Fitting a minibinder to N-acetylglutamate synthase

The binder covers a surface of strands, loops and a C-terminal helix on N-acetylglutamate synthase from Bacteroidota.

The target, possibly one domain of the enzyme: MINLNNKVFITVENSTHGDTNNQTFFHYLQKGNKVSAKYFGGPIKTGFLSGIIDSNGELNMQYHHVNSKNELLTGVCHSQIQKMIDGKIRIIENWSWTSRTFAKGQSILEEVNDDDKANYLKIATGF

The starting design, a helical minibinder of 78 residues: DDAEEFEANLLMFALLLKQYKENGGLDEDEISFMYQQFANMLDALEDPDVSFSEEMKKIFKKAEKKFEKVIKKYKKKR

Computed backbone of the complex, before any changes:
Amino acid sequence: MINLNNKVFITVENSTHGDTNNQTFFHYLQKGNKVSAKYFGGPIKTGFLSGIIDSNGELNMQYHHVNSKNELLTGVCHSQIQKMIDGKIRIIENWSWTSRTFAKGQSILEEVNDDDKANYLKIATGF
Amino acid sequence: DDAEEFEANLLMFALLLKQYKENGGLDEDEISFMYQQFANMLDALEDPDVSFSEEMKKIFKKAEKKFEKVIKKYKKKR
Repeated sequence: MINLNNKVFITVENSTHGDTNNQTFFHYLQKGNKVSAKYFGGPIKTGFLSGIIDSNGELNMQYHHVNSKNELLTGVCHSQIQKMIDGKIRIIENWSWTSRTFAKGQSILEEVNDDDKANYLKIATGF
Repeated sequence: DDAEEFEANLLMFALLLKQYKENGGLDEDEISFMYQQFANMLDALEDPDVSFSEEMKKIFKKAEKKFEKVIKKYKKKR
């Protein structure tokens, strides 16, 4: 079973109706079948995911976030988890808004790899 | 484990500092999130059962100094 605990993901693709983009990062936590995440970046000020991973290894999550327009938005997300060739994890999120705008979409998250982590740390801290 | 959590928190914290440099500032929600990440990292560093590389400690110290500057600027606006 794939373990998501303390893995960091970046949005690599999202539908035009979605809020996240390639500047949005997710810190996932997992204890047993309970899964949560916090996310921020790009149009996202603060965001939270909470839910479960089922016996088929799929995620059933609720999310809410405040966007750059200061709107509180909520939705649900059913996600499939894949292992990439390098062993890092990809999450395919099938999301639907439950708040103001009824829309559906798909986003793809990829686990930040070790080279990218090092590069982000250098840029952010002046290394 | 606690070392993995520290590294994830440090990465998220560093990305917020990068966003500050690019945008010229952070708002209250983003500052609050940075305080939370910082507190989590301090708790991990004070745990005697967890060891950290000298490189990680050095990166944390640089991030801490940059965060202090961000906080000073934020407080002046308020």

All structures and outcomes here are computed, not measured, and real binding may differ. Each mutant is made from the current lead, initially the starting design, and compared with it. Mutated residues are always the binder's, and the residues they touch are the target's.

Problem: In helix 1, Ala8 sits against target Asn6 and His27, Asn9 grazes His27, and Met12 meets Phe25, Phe26, His27 and Phe40. Lys58 in helix 3 touches Phe127. Is binding predicted to be better with A8W + N9Q + M12Y + K58L?

Solution: No, far worse. The binder cannot be placed reliably. The new rings may crowd the target's strands, though no mutation is isolated.

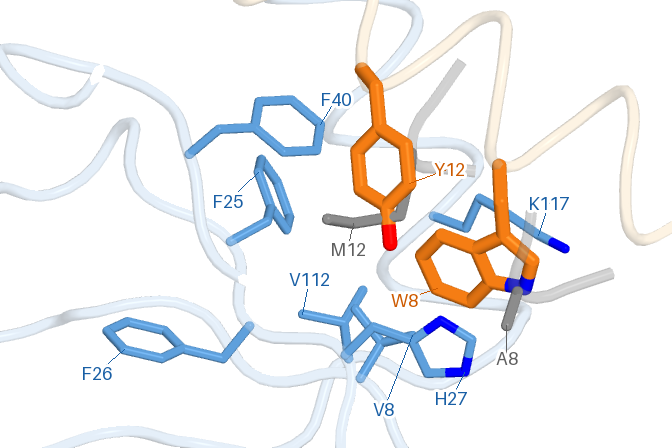
M12Y and A8W near target Phe25, His27 and Phe40, with old side chains gray, new ones orange and target residues blue. Only one of the repeated predictions is pictured each time, with dashes for its possible hydrogen bonds; the discussion ignores those that don't recur across predictions.

Problem: Along helix 1, Leu15 lies against target Phe25, Phe40 and Tyr120, while Asn9 brushes His27, Gln19 brushes Phe40 to Gly42, and Glu22 brushes Gln23. Would N9D + L15F + Q19V + E22K make a stronger or weaker candidate?

Solution: Much weaker, by prediction, with no dependable bound structure. Phenylalanine may fit poorly among the target's rings.

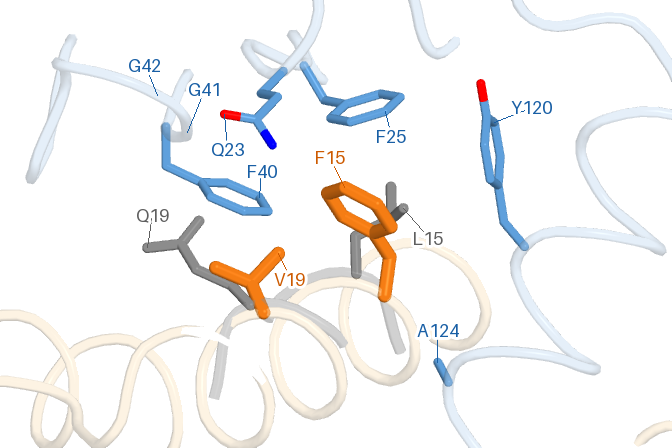
L15F and Q19V overlaid on the current lead's pose, near target Phe25, Phe40 and Tyr120.

Problem: Leu11 contacts target Val8, Lys117 and Tyr120, Leu16 meets Phe40, and Lys21 skims Ile123 and Ala124. Phe33 in helix 2 covers Lys38 and Phe40. Does L11A + L16E + K21E + F33L help or compromise binding?

Solution: Predicted binding is badly compromised, and placement becomes uncertain. Losing hydrophobic bulk while adding charge beside target Phe40 is a plausible cause.

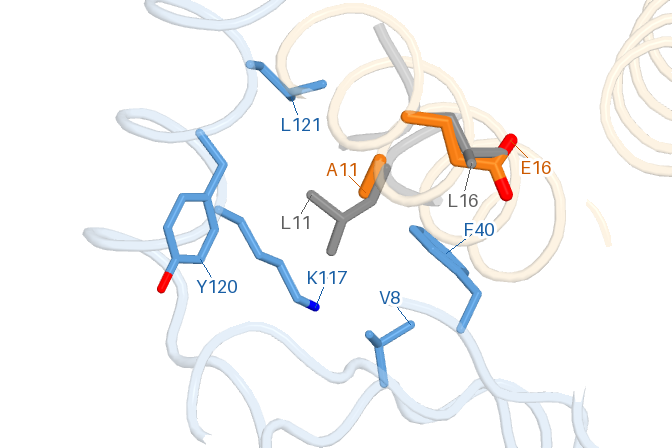
L11A and L16E overlaid near target Val8, Phe40 and Tyr120.

Problem: Leu11 sits between target Val8 and the terminal helix. Glu22, Gln36 (helix 2) and Ala63 (helix 3) only graze Gln23, Lys38 and Thr125, respectively. Is modelled binding better with L11I + E22K + Q36Y + A63H?

Solution: No, far worse, and no convincing complex forms. Isoleucine branches nearer the backbone and may fit less well, but the other mutations could contribute.

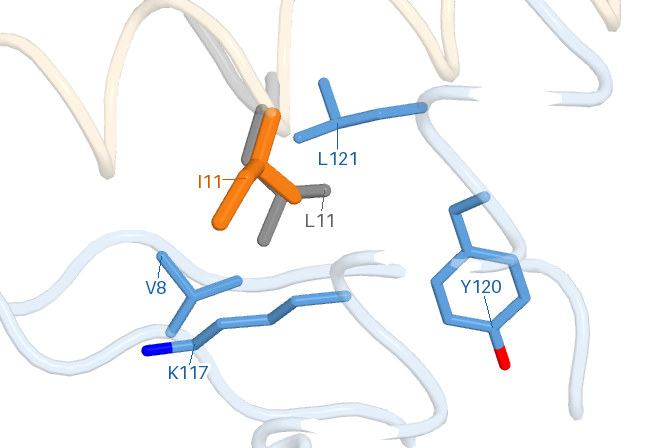
L11I overlaid near target Val8, Lys117 and Tyr120.

Problem: Ala8 faces target Asn6 and His27. Would A8L alone make a stronger or weaker candidate?

Solution: Much weaker, the prediction says. One mutation is enough to unsettle the complex, suggesting that this partly polar spot dislikes added hydrophobic bulk.

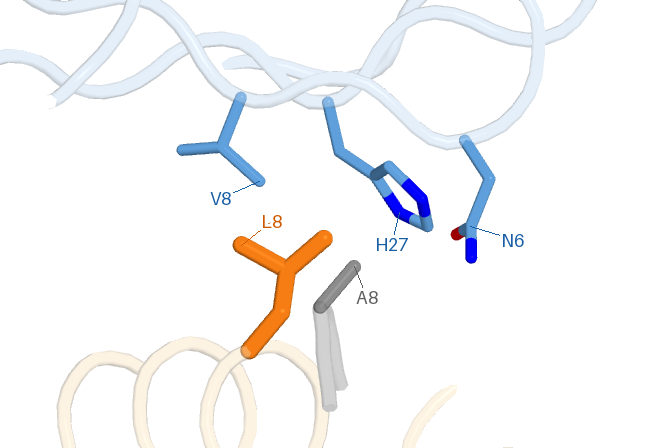
A8L beside target Asn6, Val8 and His27.

Problem: Leu15 and Leu16 share target Phe40, loop residue Asp27 forms a salt bridge with Lys45, and Lys62 in helix 3 touches Phe127. Does L15I + L16P + D27N + K62D help or compromise binding?

Solution: Computed binding suffers severely, with no trustworthy arrangement. Proline probably disrupts helix 1, and asparagine lacks the charge for the salt bridge.

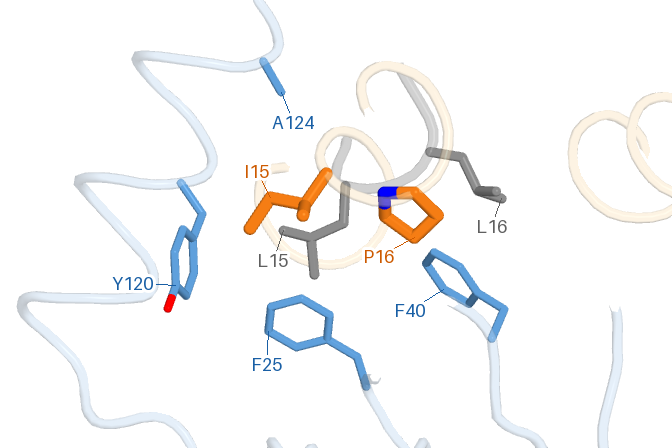
L15I and L16P overlaid near target Phe25, Phe40 and Tyr120.

Problem: Ala14 in helix 1 just reaches target Leu121 and Ala124. In helix 3, Lys62 touches Phe127, Lys66 touches Thr125, and Ile71 has no lasting contact. Is predicted binding better with A14V + K62L + K66Q + I71V?

Solution: Yes, better. Val14 settles against target Leu121 and Ala124, and Leu62 against Thr125, while Gln66 and Val71 hold no regular contact. Fuller hydrophobic packing along the terminal helix may explain the gain, though no single mutation can be credited. All four are carried into the current lead.

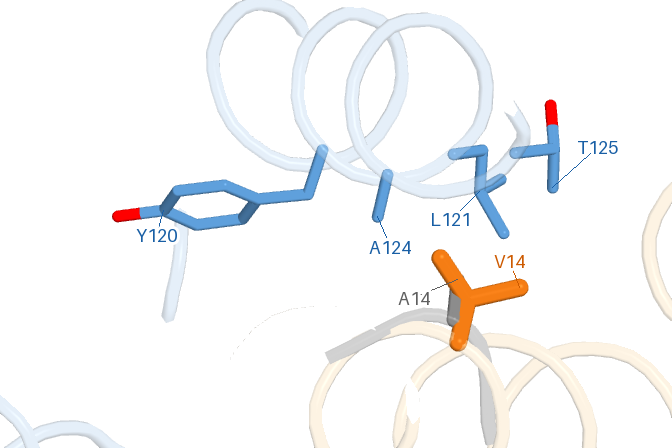
A14V beside target Leu121 and Ala124.

Problem: Early in helix 1, Glu4 grazes target Asn6, Glu5 rests on it, and Ala8 meets Asn6 and His27. Leu16 touches Phe40. Would E4V + E5L + A8Y + L16Q make a stronger or weaker candidate?

Solution: Weaker, as modelled. Tyr8 lies along target Asn6, Lys7 and Val8, and Gln16 keeps Phe40, but positions 4 and 5 loosen from Asn6. Binder Glu7 gains a salt bridge to Lys117 as Asp27 loses its own. The tyrosine may shift the binder.

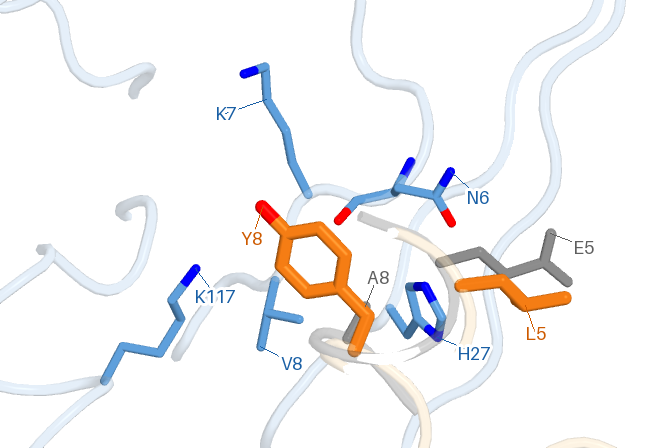
A8Y and E5L near target Asn6, Lys7 and Val8.

Problem: Glu4 and Glu5 adjoin target Asn6, Glu7 leans on Lys117, and Glu22 skims Gln23. Does E4L + E5D + E7L + E22L help or compromise binding?

Solution: Binding is expected to be heavily compromised, and the binder finds no clear position. Removing negative charge, especially beside target Lys117, may be responsible.

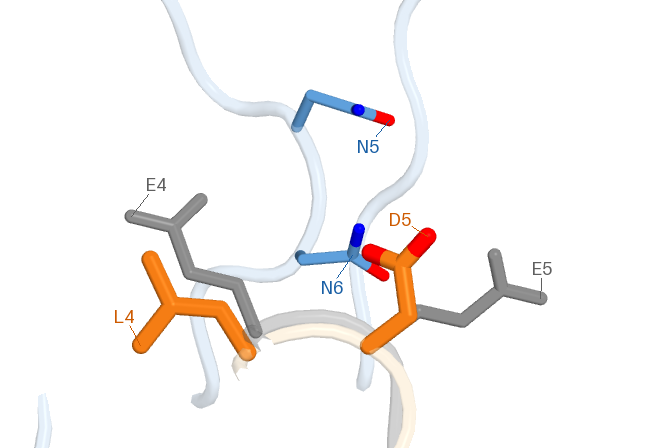
E5D and E4L overlaid near target Asn5 and Asn6.

Problem: Ala8 meets target Asn6 and His27, and Met12 lies on the aromatic patch around Phe25. Asp27 pairs with Lys45, which Glu30 in helix 2 also touches. Is computed binding better with A8V + M12E + D27N + E30G?

Solution: No, far worse, leaving the interface undefined. Burying glutamate among aromatic rings is probably costly, as is removing both acids from beside target Lys45.

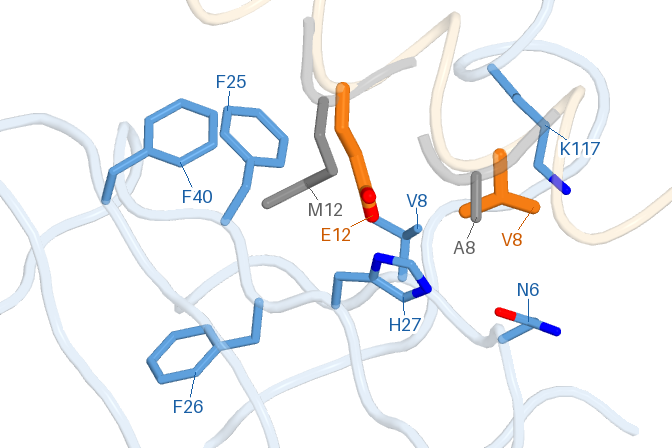
M12E and A8V overlaid near target Asn6, Phe25 and Phe40.

Problem: Leu11 now contacts target Val8, Lys117, Tyr120 and Leu121. Would L11A alone make a stronger or weaker candidate?

Solution: Far weaker in the prediction, with no reliable fit. Alanine is presumably too short to fill the space between the target's strand and helix.

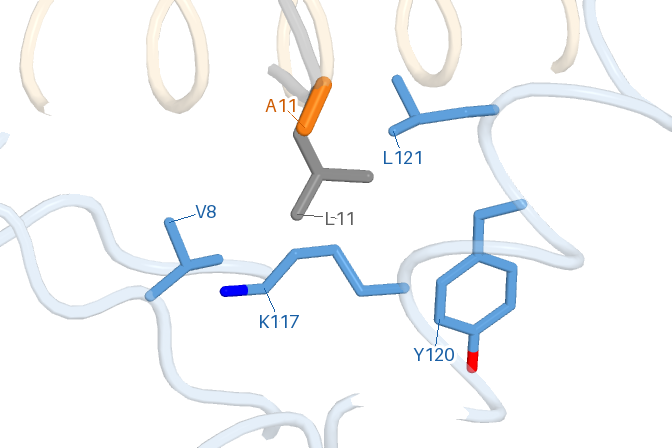
L11A overlaid near target Val8, Tyr120 and Leu121.

Problem: Leu15 meets target Phe25, Phe40 and Tyr120, Gln19 brushes Phe40 to Gly42, Asp27 pairs with Lys45, and Ile59 in helix 3 touches Leu121. Does L15S + Q19Y + D27Y + I59T help or compromise binding?

Solution: Modelled binding deteriorates sharply, and the contacts become uncertain. Two hydrophobic residues turn small and polar while the salt-bridging acid disappears, any of which could matter.

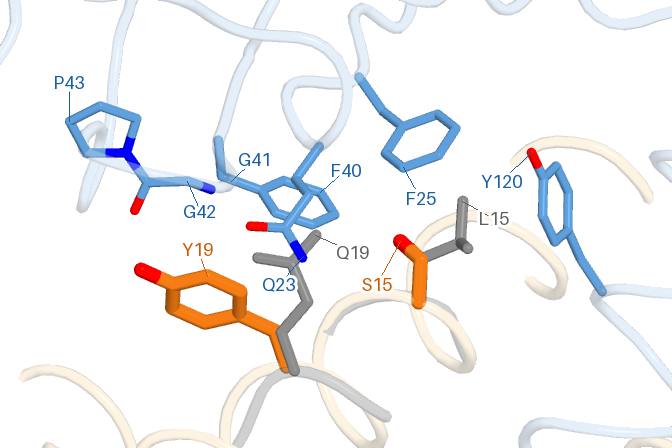
Q19Y and L15S overlaid near target Phe25, Phe40 and Gly41.

Problem: Glu5 touches target Asn6, Val14 meets Leu121 and Ala124, Glu22 grazes Gln23, and Leu62 rests on Thr125. Is predicted binding better with E5N + V14Y + E22T + L62T?

Solution: No, far worse, with no credible complex. Tyrosine may be too large to sit against the target's helix, although it is not tested alone.

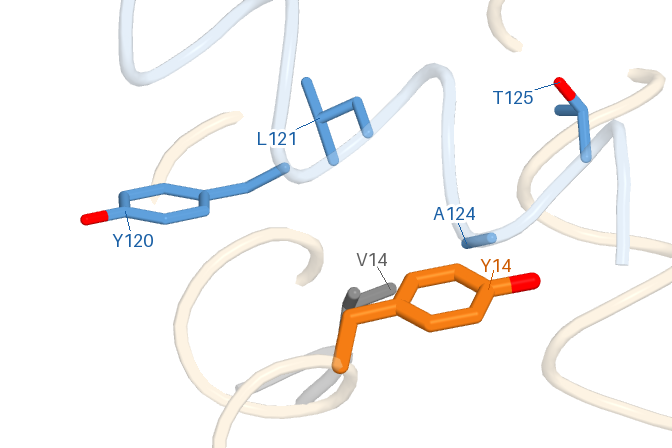
V14Y beside target Tyr120, Leu121 and Ala124.

Problem: Ala8 still faces target Asn6 and His27. Would A8N make a stronger or weaker candidate?

Solution: Much stronger, by prediction. Asn8 hydrogen bonds to the backbone of target Asn6 and to Lys117, and touches Val8. Binder Met12 trades Phe26 for Val8 and Val14 gains Phe127, while Leu11 leaves Lys117 and Leu15 leaves Tyr120. Since similarly sized leucine fares badly in the starting design, the amide's hydrogen bonds are the likely advantage. A8N joins the current lead.

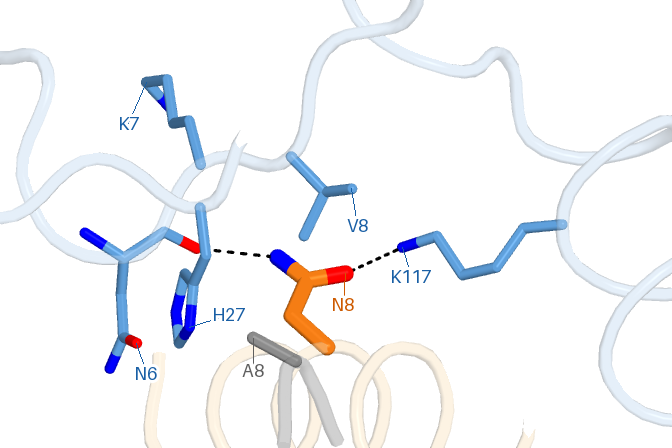
A8N beside target Asn6, Val8 and Lys117.

Problem: Gln36 in helix 2 now has no persistent contact with the target. Does Q36E help or compromise binding?

Solution: Neither; predicted binding is about the same. Glu36 also stays clear of the target, which probably explains the indifference. The current lead keeps glutamine.

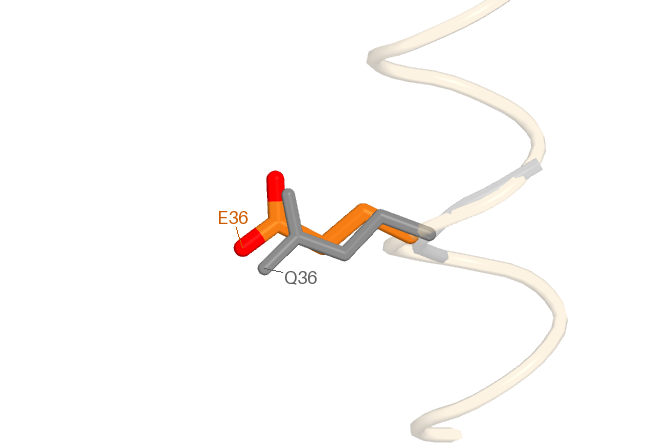
Q36E, with no target residue close enough to draw.

Problem: Glu7 now forms a salt bridge with target Lys117. Is modelled binding better with E7W?

Solution: No, far worse. Trp7 lies on target Leu121, and binder Leu11 loses Val8 and Tyr120. Binder Glu4 takes over Lys117 but approaches the like-charged target Asp114. The ring seems to displace central packing as well as removing a charge pair.

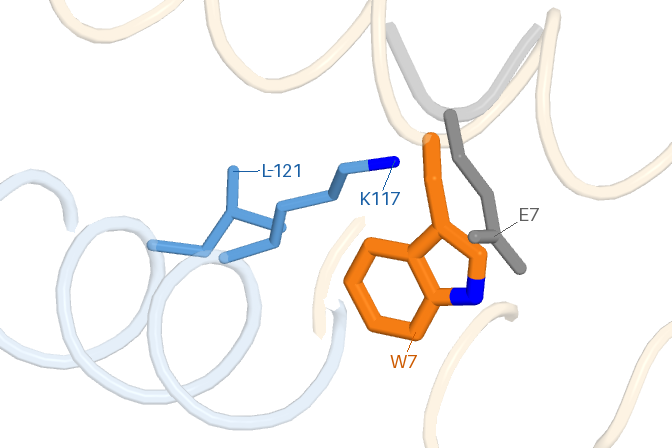
E7W beside target Lys117 and Leu121.

The best design overall carries A8N + A14V + K62L + K66Q + I71V. It has a confidently modelled interface and is predicted to bind far better than the start.

Its sequence: DDAEEFENNLLMFVLLLKQYKENGGLDEDEISFMYQQFANMLDALEDPDVSFSEEMKKIFKLAEKQFEKVVKKYKKKR

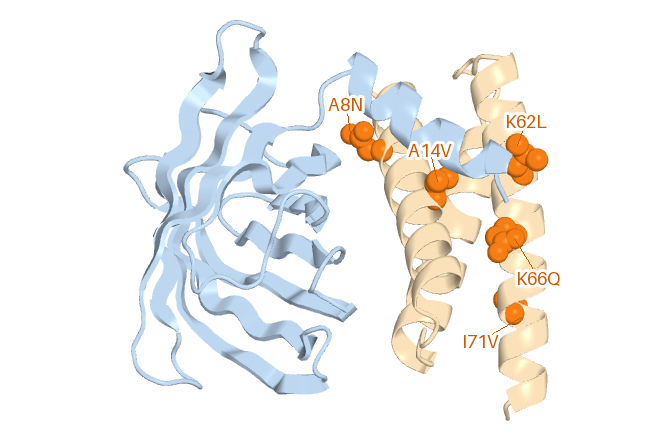
The final complex, with the target pale blue, the binder pale orange and side chains that differ from the start as orange spheres.

The predictions favor a binder whose helix 1 offers a hydrophobic face: Leu11 against target Val8 and Tyr120, and Met12, Leu15 and Leu16 around target Phe40. Moderately sized aliphatic side chains at binder positions 14, 59 and 62 appear to suit the terminal helix. At the edge, the predictions favor a hydrogen-bonding asparagine at position 8 and an acid at position 7 facing target Lys117.

Single mutations argue against leucine at 8, alanine at 11 and tryptophan at 7. Combined mutants suggest, less certainly, avoiding charge or large rings in the middle of the hydrophobic face, small polar replacements there, and proline within helix 1.